Substitutions in a minibinder against a ComF family protein

The starting design was a helical minibinder of 67 residues, modelled with its first and third helices lying against a ComF family protein from Bacillaceae.

Target sequence: MTKKTICDDCKKWQSSTKFRDVLQYNRSLFSYTPFMQEVVTQWKYRGDYQLKEIFTPYIQKELRNFYPIESLTIVPIPLTDERLQERAFNQATAIAEVIAKHNKNPVIAALSRKASQSEKQSKKSRQQRITTKNPFFLTKSLETDVLLVDDIYTTGMTIHHAATLLKEEGCPNIYSFTLIR

Starting design: SLRKMIKALAKFFIRLIKKSGDPELVEEIMSEIRDFMRNHDLDDKKTLYEFIEFLDEKYQEIKKSQQ

Structure prediction before any mutation:
């Protein structure tokens, strides 16, 4: 969306021996604002399909213009256990379906979350989260180029943890796409 | 289309603030949105980003007034 200096969290990822170079890049449709957070939240918890239809052409245009989209396997970020218990709609899966319908990419739910201690993890500092253990494990084997999809990129911790597992599995190039950042 | 996105965001925003139960606020915001749409080219990509910023400013003002 905009050209900016490298953000503080991006600097942390580039300085980490473990996480540097695991992610090619992330792109998003919109900048993060409190209002746009509310838009994404309403879609996430309410399944507002009008918002899906509105976002679809912009998602497709972004991927066509800025990614090597035809070579990518789409891997959605899974819901937390808390959101599953709330029966929340998974926007990452919806985004993956929008992409795959147009470009016929494989969509593989290759990630699952480890047994949740989410309350303790959510109270840890941002710095501790970067150095903590990975919350994901792989449920599928793949070695293709990957597009990780999620609704929001905040610090990049979720994306970088997922990317690390895929990189270790043998995926050469890993990209990500989110609605807001 | 950009026009379609702008109108959808406006509709979403109005639905959001109607939950406050303040019909005078809703009418004020609807009037401001109508003025914005009248005074901008809705087919210009810049207008979409300006509209998002306009709605975000209103959203934050409403949130502060509710604290």

Along helix 1, the binder's Met5 and Ala8 met the target helix bearing Ile54, Phe55 and Tyr58, while its Leu9, Phe12 and Phe13 gathered around target Phe35. Helix 3 brought binder Leu55, Asp56 and Tyr59 against that same ring and laid Ile52 on target Phe30 and Met36. All structures and effects on binding described here were computed, not measured.

1. The substitution p.Asp56Leu, in helix 3, was predicted to be strongly deleterious. The aspartate had rested against target Thr33 and Phe35 and formed a hydrogen bond with the Phe35 backbone. A carboxylate suits such a spot near the start of a helix, where backbone amides often lack partners, and leucine cannot accept a hydrogen bond. Losing that bond was a plausible cause, but the variant could not be placed reliably on the target, so its contacts remained unknown.

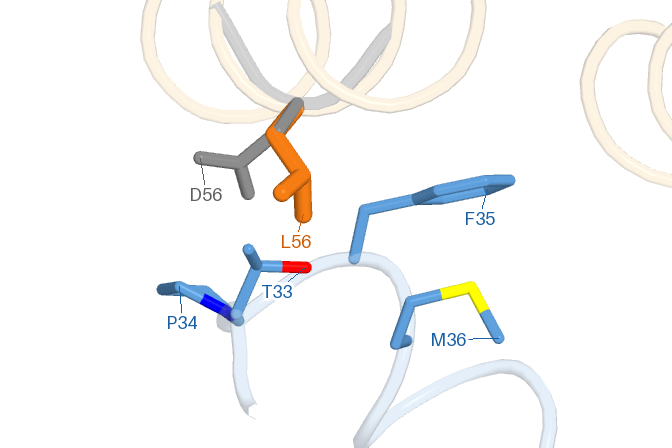
The p.Asp56Leu variant laid onto the earlier design's pose, with the old side chain in gray, the new one in orange, and target Thr33, Pro34, Phe35 and Met36 in blue. Here and below, any dashes link polar atoms that lie close in one sampled model; the text goes by what most predictions agree on, which may be fewer bonds.

2. In helix 1, p.Ala8Phe was predicted to be beneficial. Alanine had reached only target Ile54, whereas the phenyl ring lay against both Leu51 and Ile54. A salt bridge between binder Arg15 and target Asp48 disappeared, which suggested that covering more of this hydrophobic patch was worth more than the ion pair. The variant became the current lead.

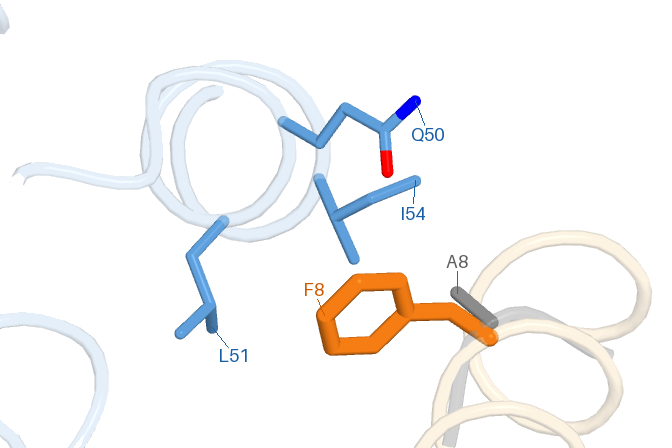
Close-up of p.Ala8Phe with target Gln50, Leu51 and Ile54.

3. At the neighbouring position, p.Leu9Ile had a negative predicted effect. Both isomers touched target Phe35, but the surroundings shifted: binder Leu16 gained a contact with that ring, and binder Phe12 lost its contact with target Glu38. Isoleucine branches at the beta carbon, and this bulk close to the backbone may have changed how helix 1 settled onto the target. Leu9 was kept.

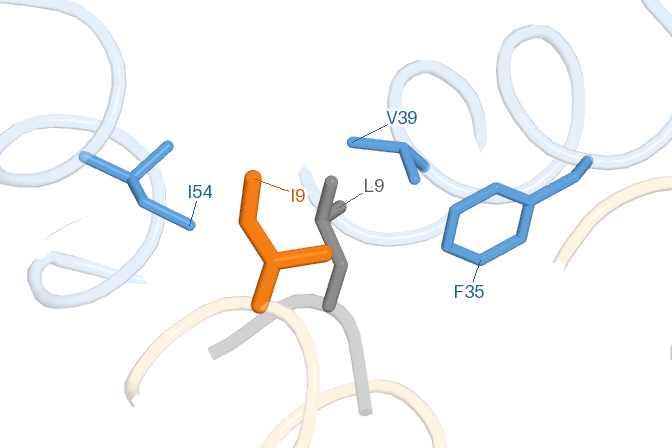
The p.Leu9Ile substitution beside target Phe35, Val39 and Ile54.

4. With p.Leu9Thr, the design was predicted to bind far more weakly than the current lead. Leucine had supplied a nonpolar surface for target Phe35, and no dependable arrangement of the complex emerged for the variant. Threonine shares isoleucine's beta branch and is also smaller and polar, so it probably combined an awkward shape with a loss of hydrophobic packing.

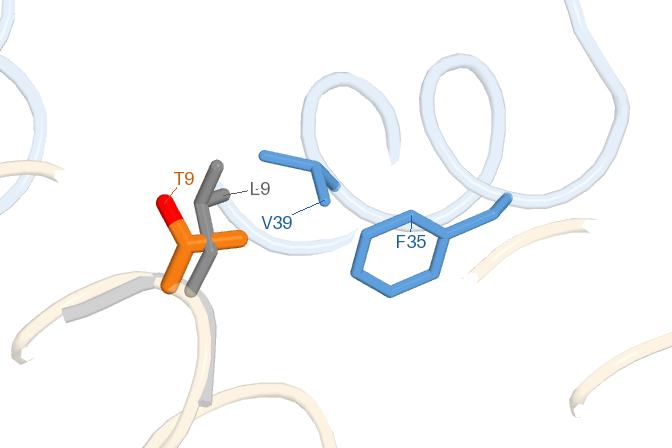
The p.Leu9Thr variant superimposed on the earlier design's pose, with target Phe35 and Val39.

5. One turn along helix 1, p.Phe12Tyr was expected to hurt binding severely. Tyrosine met the same target residues as phenylalanine had, namely Phe35, Glu38, Val39 and Gln42, so the contacts did not explain the drop. One possibility was that the added hydroxyl was crowded, or shielded from water without a good partner. The current lead retained Phe12.

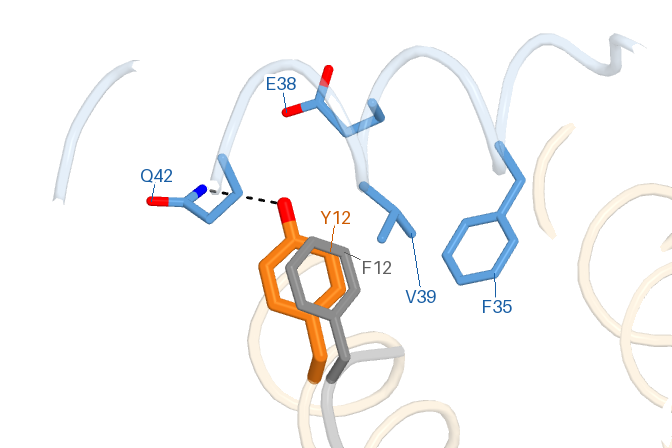
Close-up of p.Phe12Tyr among target Phe35, Glu38, Val39 and Gln42.

6. Near the start of helix 1, p.Met5Leu was predicted to be neutral. The flexible methionine had reached target Phe30, Ile54, Phe55 and Tyr58, while the shorter leucine kept only Ile54 and Tyr58. A hydrophobic side chain against those last residues was apparently sufficient, but with nothing gained, Met5 stayed.

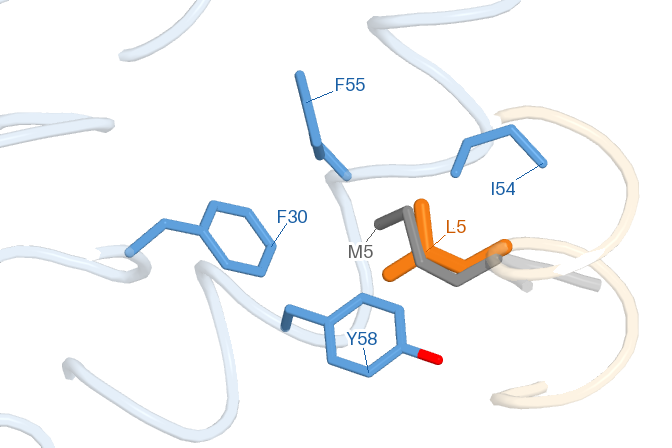
The p.Met5Leu substitution with target Phe30, Ile54, Phe55 and Tyr58.

7. In helix 3, p.Leu48Ile left predicted binding about the same. Leucine had sat against Phe30 in a target loop, and isoleucine only grazed it. Since loosening the contact carried no evident cost, it seemed to contribute little in this design. The substitution was not carried forward.

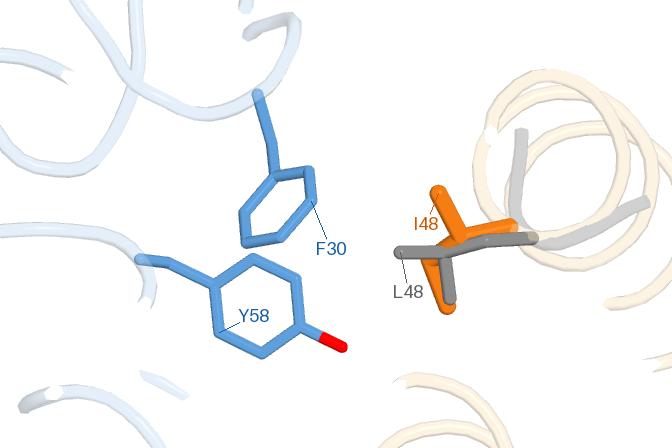
Close-up of p.Leu48Ile near target Phe30 and Tyr58.

8. Toward the far end of helix 3, p.Tyr59Trp was predicted to be deleterious. Either ring lay against target Pro34, Phe35 and Glu38, so the larger indole found no new partner. The contacts offered no clear explanation, although tryptophan may have fitted this surface less comfortably or lacked something the tyrosine hydroxyl provided. Tyr59 remained.

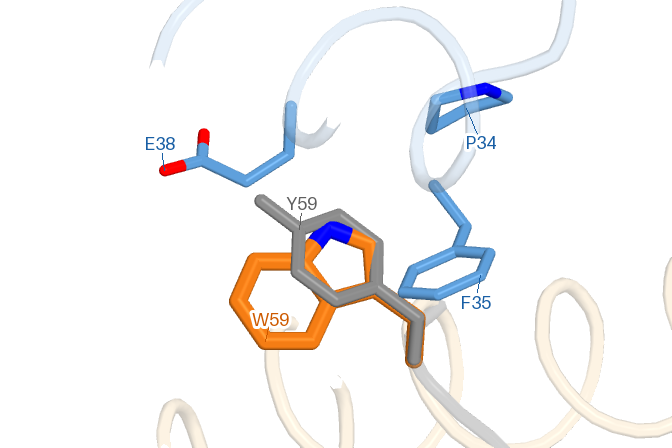
The p.Tyr59Trp substitution beside target Pro34, Phe35 and Glu38.

9. For p.Lys45Tyr, earlier in helix 3, the predicted effect was negative. The binder's lysine had stood near target Lys61, putting two positive charges close together. Tyrosine removed that pairing and leaned on target Tyr58. Both changes would ordinarily look favorable, so the contacts did not account for the result, and the current lead was unchanged.

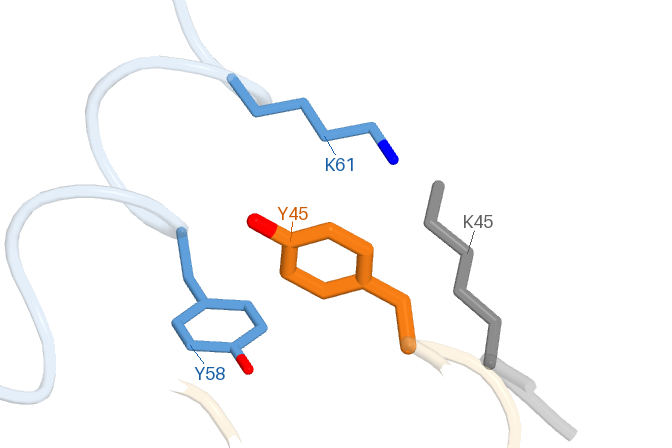
Close-up of p.Lys45Tyr with target Tyr58 and Lys61.

10. At the same site, p.Lys45Ile was predicted to be neutral. Isoleucine also removed the like charge near target Lys61, but it only brushed target Tyr58. Taken with the previous trial, this suggested that the repulsion had cost little, and that the penalty for tyrosine came from the ring it introduced more than from the loss of lysine. Lys45 was retained.

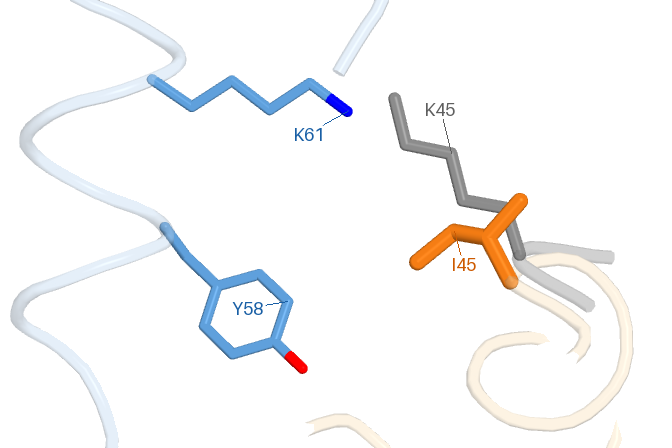
Close-up of p.Lys45Ile with target Tyr58 and Lys61.

11. The helix 3 substitution p.Leu55Arg was expected to hurt. Arginine still touched target Phe35, as leucine had, and new contacts appeared from binder Leu9 to target Val39 and from binder Leu16 to target Phe35. These evidently did not compensate. A likely cost was bringing a charged guanidinium group, which prefers water, up to the hydrophobic cluster around the ring.

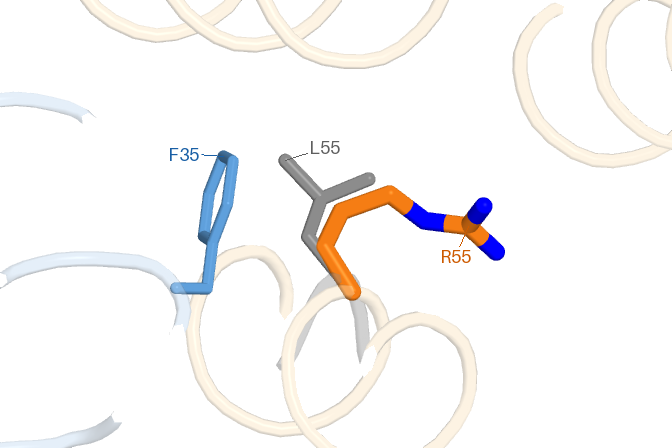
The p.Leu55Arg substitution next to target Phe35.

12. Late in helix 1, p.Lys19Thr made no appreciable difference to predicted binding. The lysine had been near target Arg46 in the starting design, but in the current lead it had no consistent partner on the target, and threonine found none either. That fitted a position at the margin of the interface, and the lysine stayed.

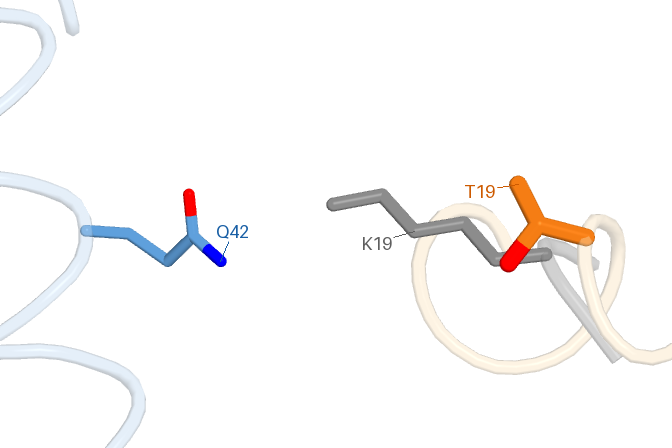
Close-up of p.Lys19Thr with target Gln42.

13. With p.Leu55Ile, the design was predicted to bind more tightly. Both side chains rested on target Phe35, so the contacts did not reveal the source of the gain. Unlike arginine, isoleucine kept the site nonpolar, and its shape may have suited the ring better in this particular design. The variant, carrying Phe8 and Ile55, became the current lead.

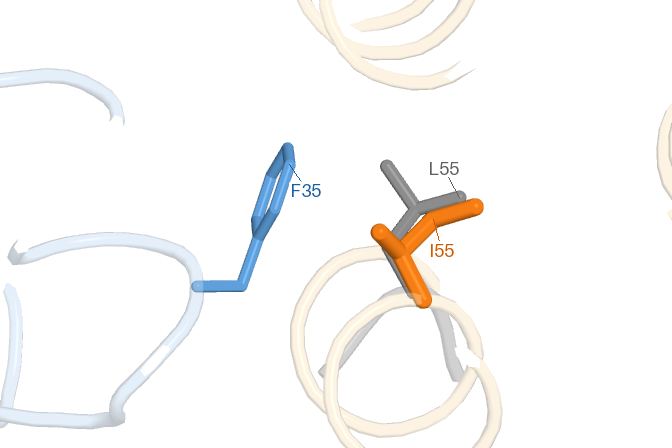
The p.Leu55Ile substitution next to target Phe35.

14. In the binder's N-terminal loop, p.Leu2His had a positive predicted effect. Leucine had lain against target Tyr58, and histidine preserved that packing while adding a hydrogen bond to the same residue. An imidazole offers both a flat face and polar nitrogens, which probably made it a better match for a tyrosine. His2 joined Phe8 and Ile55 in the current lead.

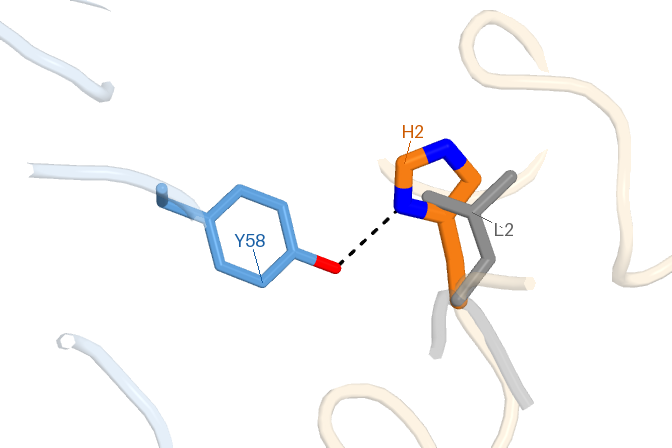
Close-up of p.Leu2His with target Tyr58.

15. The reversion p.Ile55Leu, now made in the presence of His2, was predicted to be neutral. Contact with target Phe35 persisted, although binder Leu9 no longer reached target Met36. The earlier advantage of isoleucine thus did not reappear, so it may have depended on the rest of the sequence or reflected variation between predictions. The current lead kept Ile55.

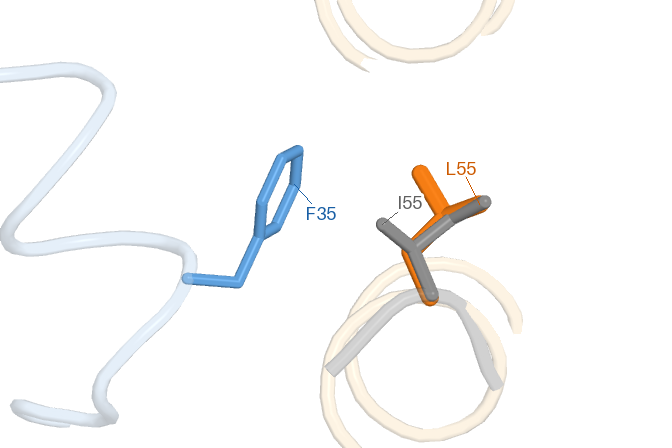
The p.Ile55Leu substitution next to target Phe35.

16. The charge reversal p.Lys45Glu was expected neither to help nor to hurt. In the current lead the lysine had no persistent target contact, whereas glutamate formed a salt bridge with target Lys61. Binder Leu9 again lost its contact with target Met36. That loss may have offset the bridge, or the bridge may have been worth little, as is common for ion pairs exposed to water. Glutamate was not adopted.

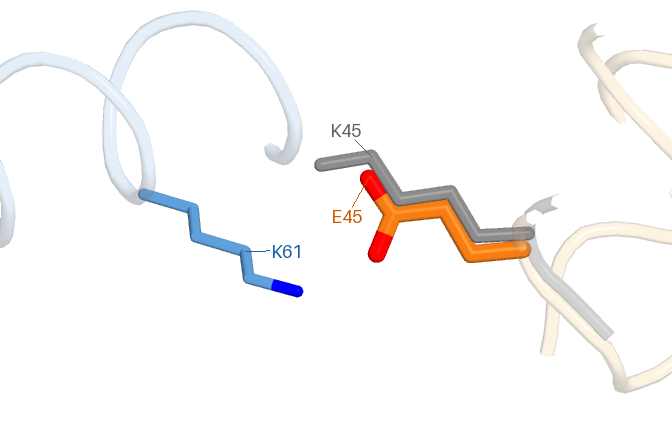
Close-up of p.Lys45Glu with target Lys61.

17. Back in helix 1, p.Leu9Phe was predicted to be neutral. Leucine by now touched target Phe35, Met36 and Val39, and phenylalanine kept all of these while extending to target Phe30. The site therefore seemed to have room for a larger hydrophobic group without rewarding it. Both tolerated residues lacked a beta branch, supporting the idea that branching had counted against isoleucine and threonine. Leu9 stayed.

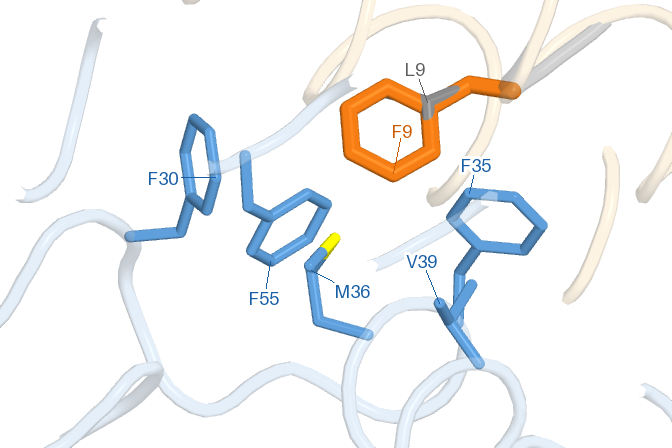
The p.Leu9Phe substitution among target Phe30, Phe35, Met36, Val39 and Phe55.

18. In helix 3, p.Ile55Val gave a design predicted to bind about as tightly as the current lead. Valine is one carbon smaller than isoleucine but still reached target Phe35. Alongside the leucine and arginine results, this implied that aliphatic character mattered more here than exact size or branching. Ile55 was retained.

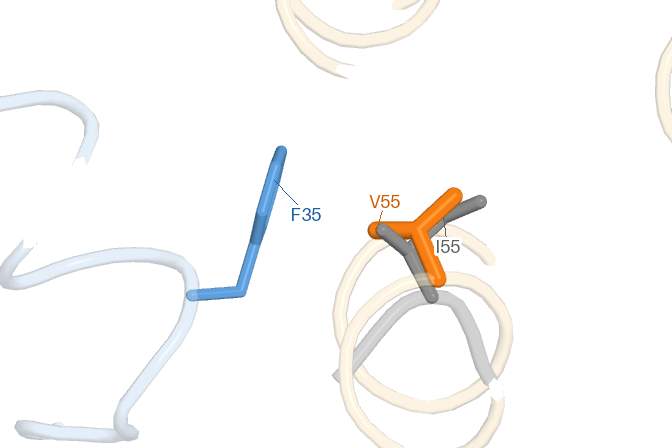
The p.Ile55Val substitution next to target Phe35.

The best design overall was the one from trial 14, carrying p.Leu2His/p.Ala8Phe/p.Leu55Ile. It was predicted to bind far more tightly than the starting design, and its interface was modelled with confidence.

Final design: SHRKMIKFLAKFFIRLIKKSGDPELVEEIMSEIRDFMRNHDLDDKKTLYEFIEFIDEKYQEIKKSQQ

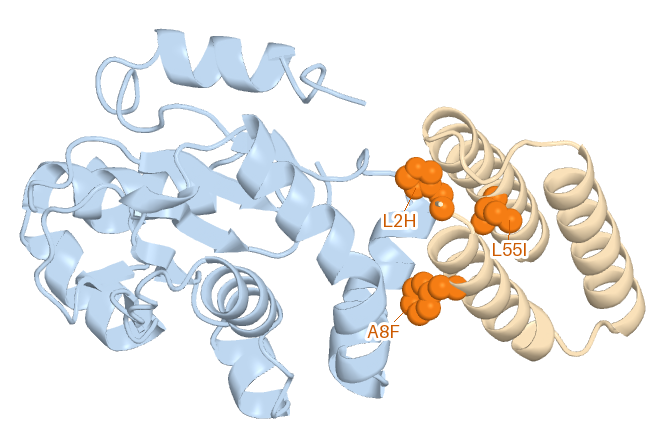
The whole final complex, with the target in pale blue, the binder in pale orange, and the side chains changed by p.Leu2His/p.Ala8Phe/p.Leu55Ile as orange spheres.

The predictions favored a binder that enclosed target Phe35 in a largely nonpolar shell built from both helices. On helix 1, that meant phenylalanine at position 12 and a hydrophobic residue without a beta branch, leucine or phenylalanine, at position 9. On helix 3, it meant an aliphatic side chain at 55, tyrosine at 59, and an aspartate at 56 that could hydrogen bond to the target backbone.

The target surface formed by Leu51, Ile54 and Tyr58 offered room for improvement. There the predictions favored a phenyl ring over alanine at binder position 8, accepted methionine or leucine at 5, and preferred a histidine at 2 that could both pack and hydrogen bond. Changes at binder positions 19, 45 and 48 brought no predicted gain, even when a salt bridge formed.

The binder substitutions to avoid most, on these predictions, were leucine at 56, threonine at 9 and tyrosine at 12, followed by isoleucine at 9, arginine at 55, tryptophan at 59 and tyrosine at 45. Several of these kept or added contacts, so the shape and polarity of a side chain appeared to matter more than how many target residues it touched.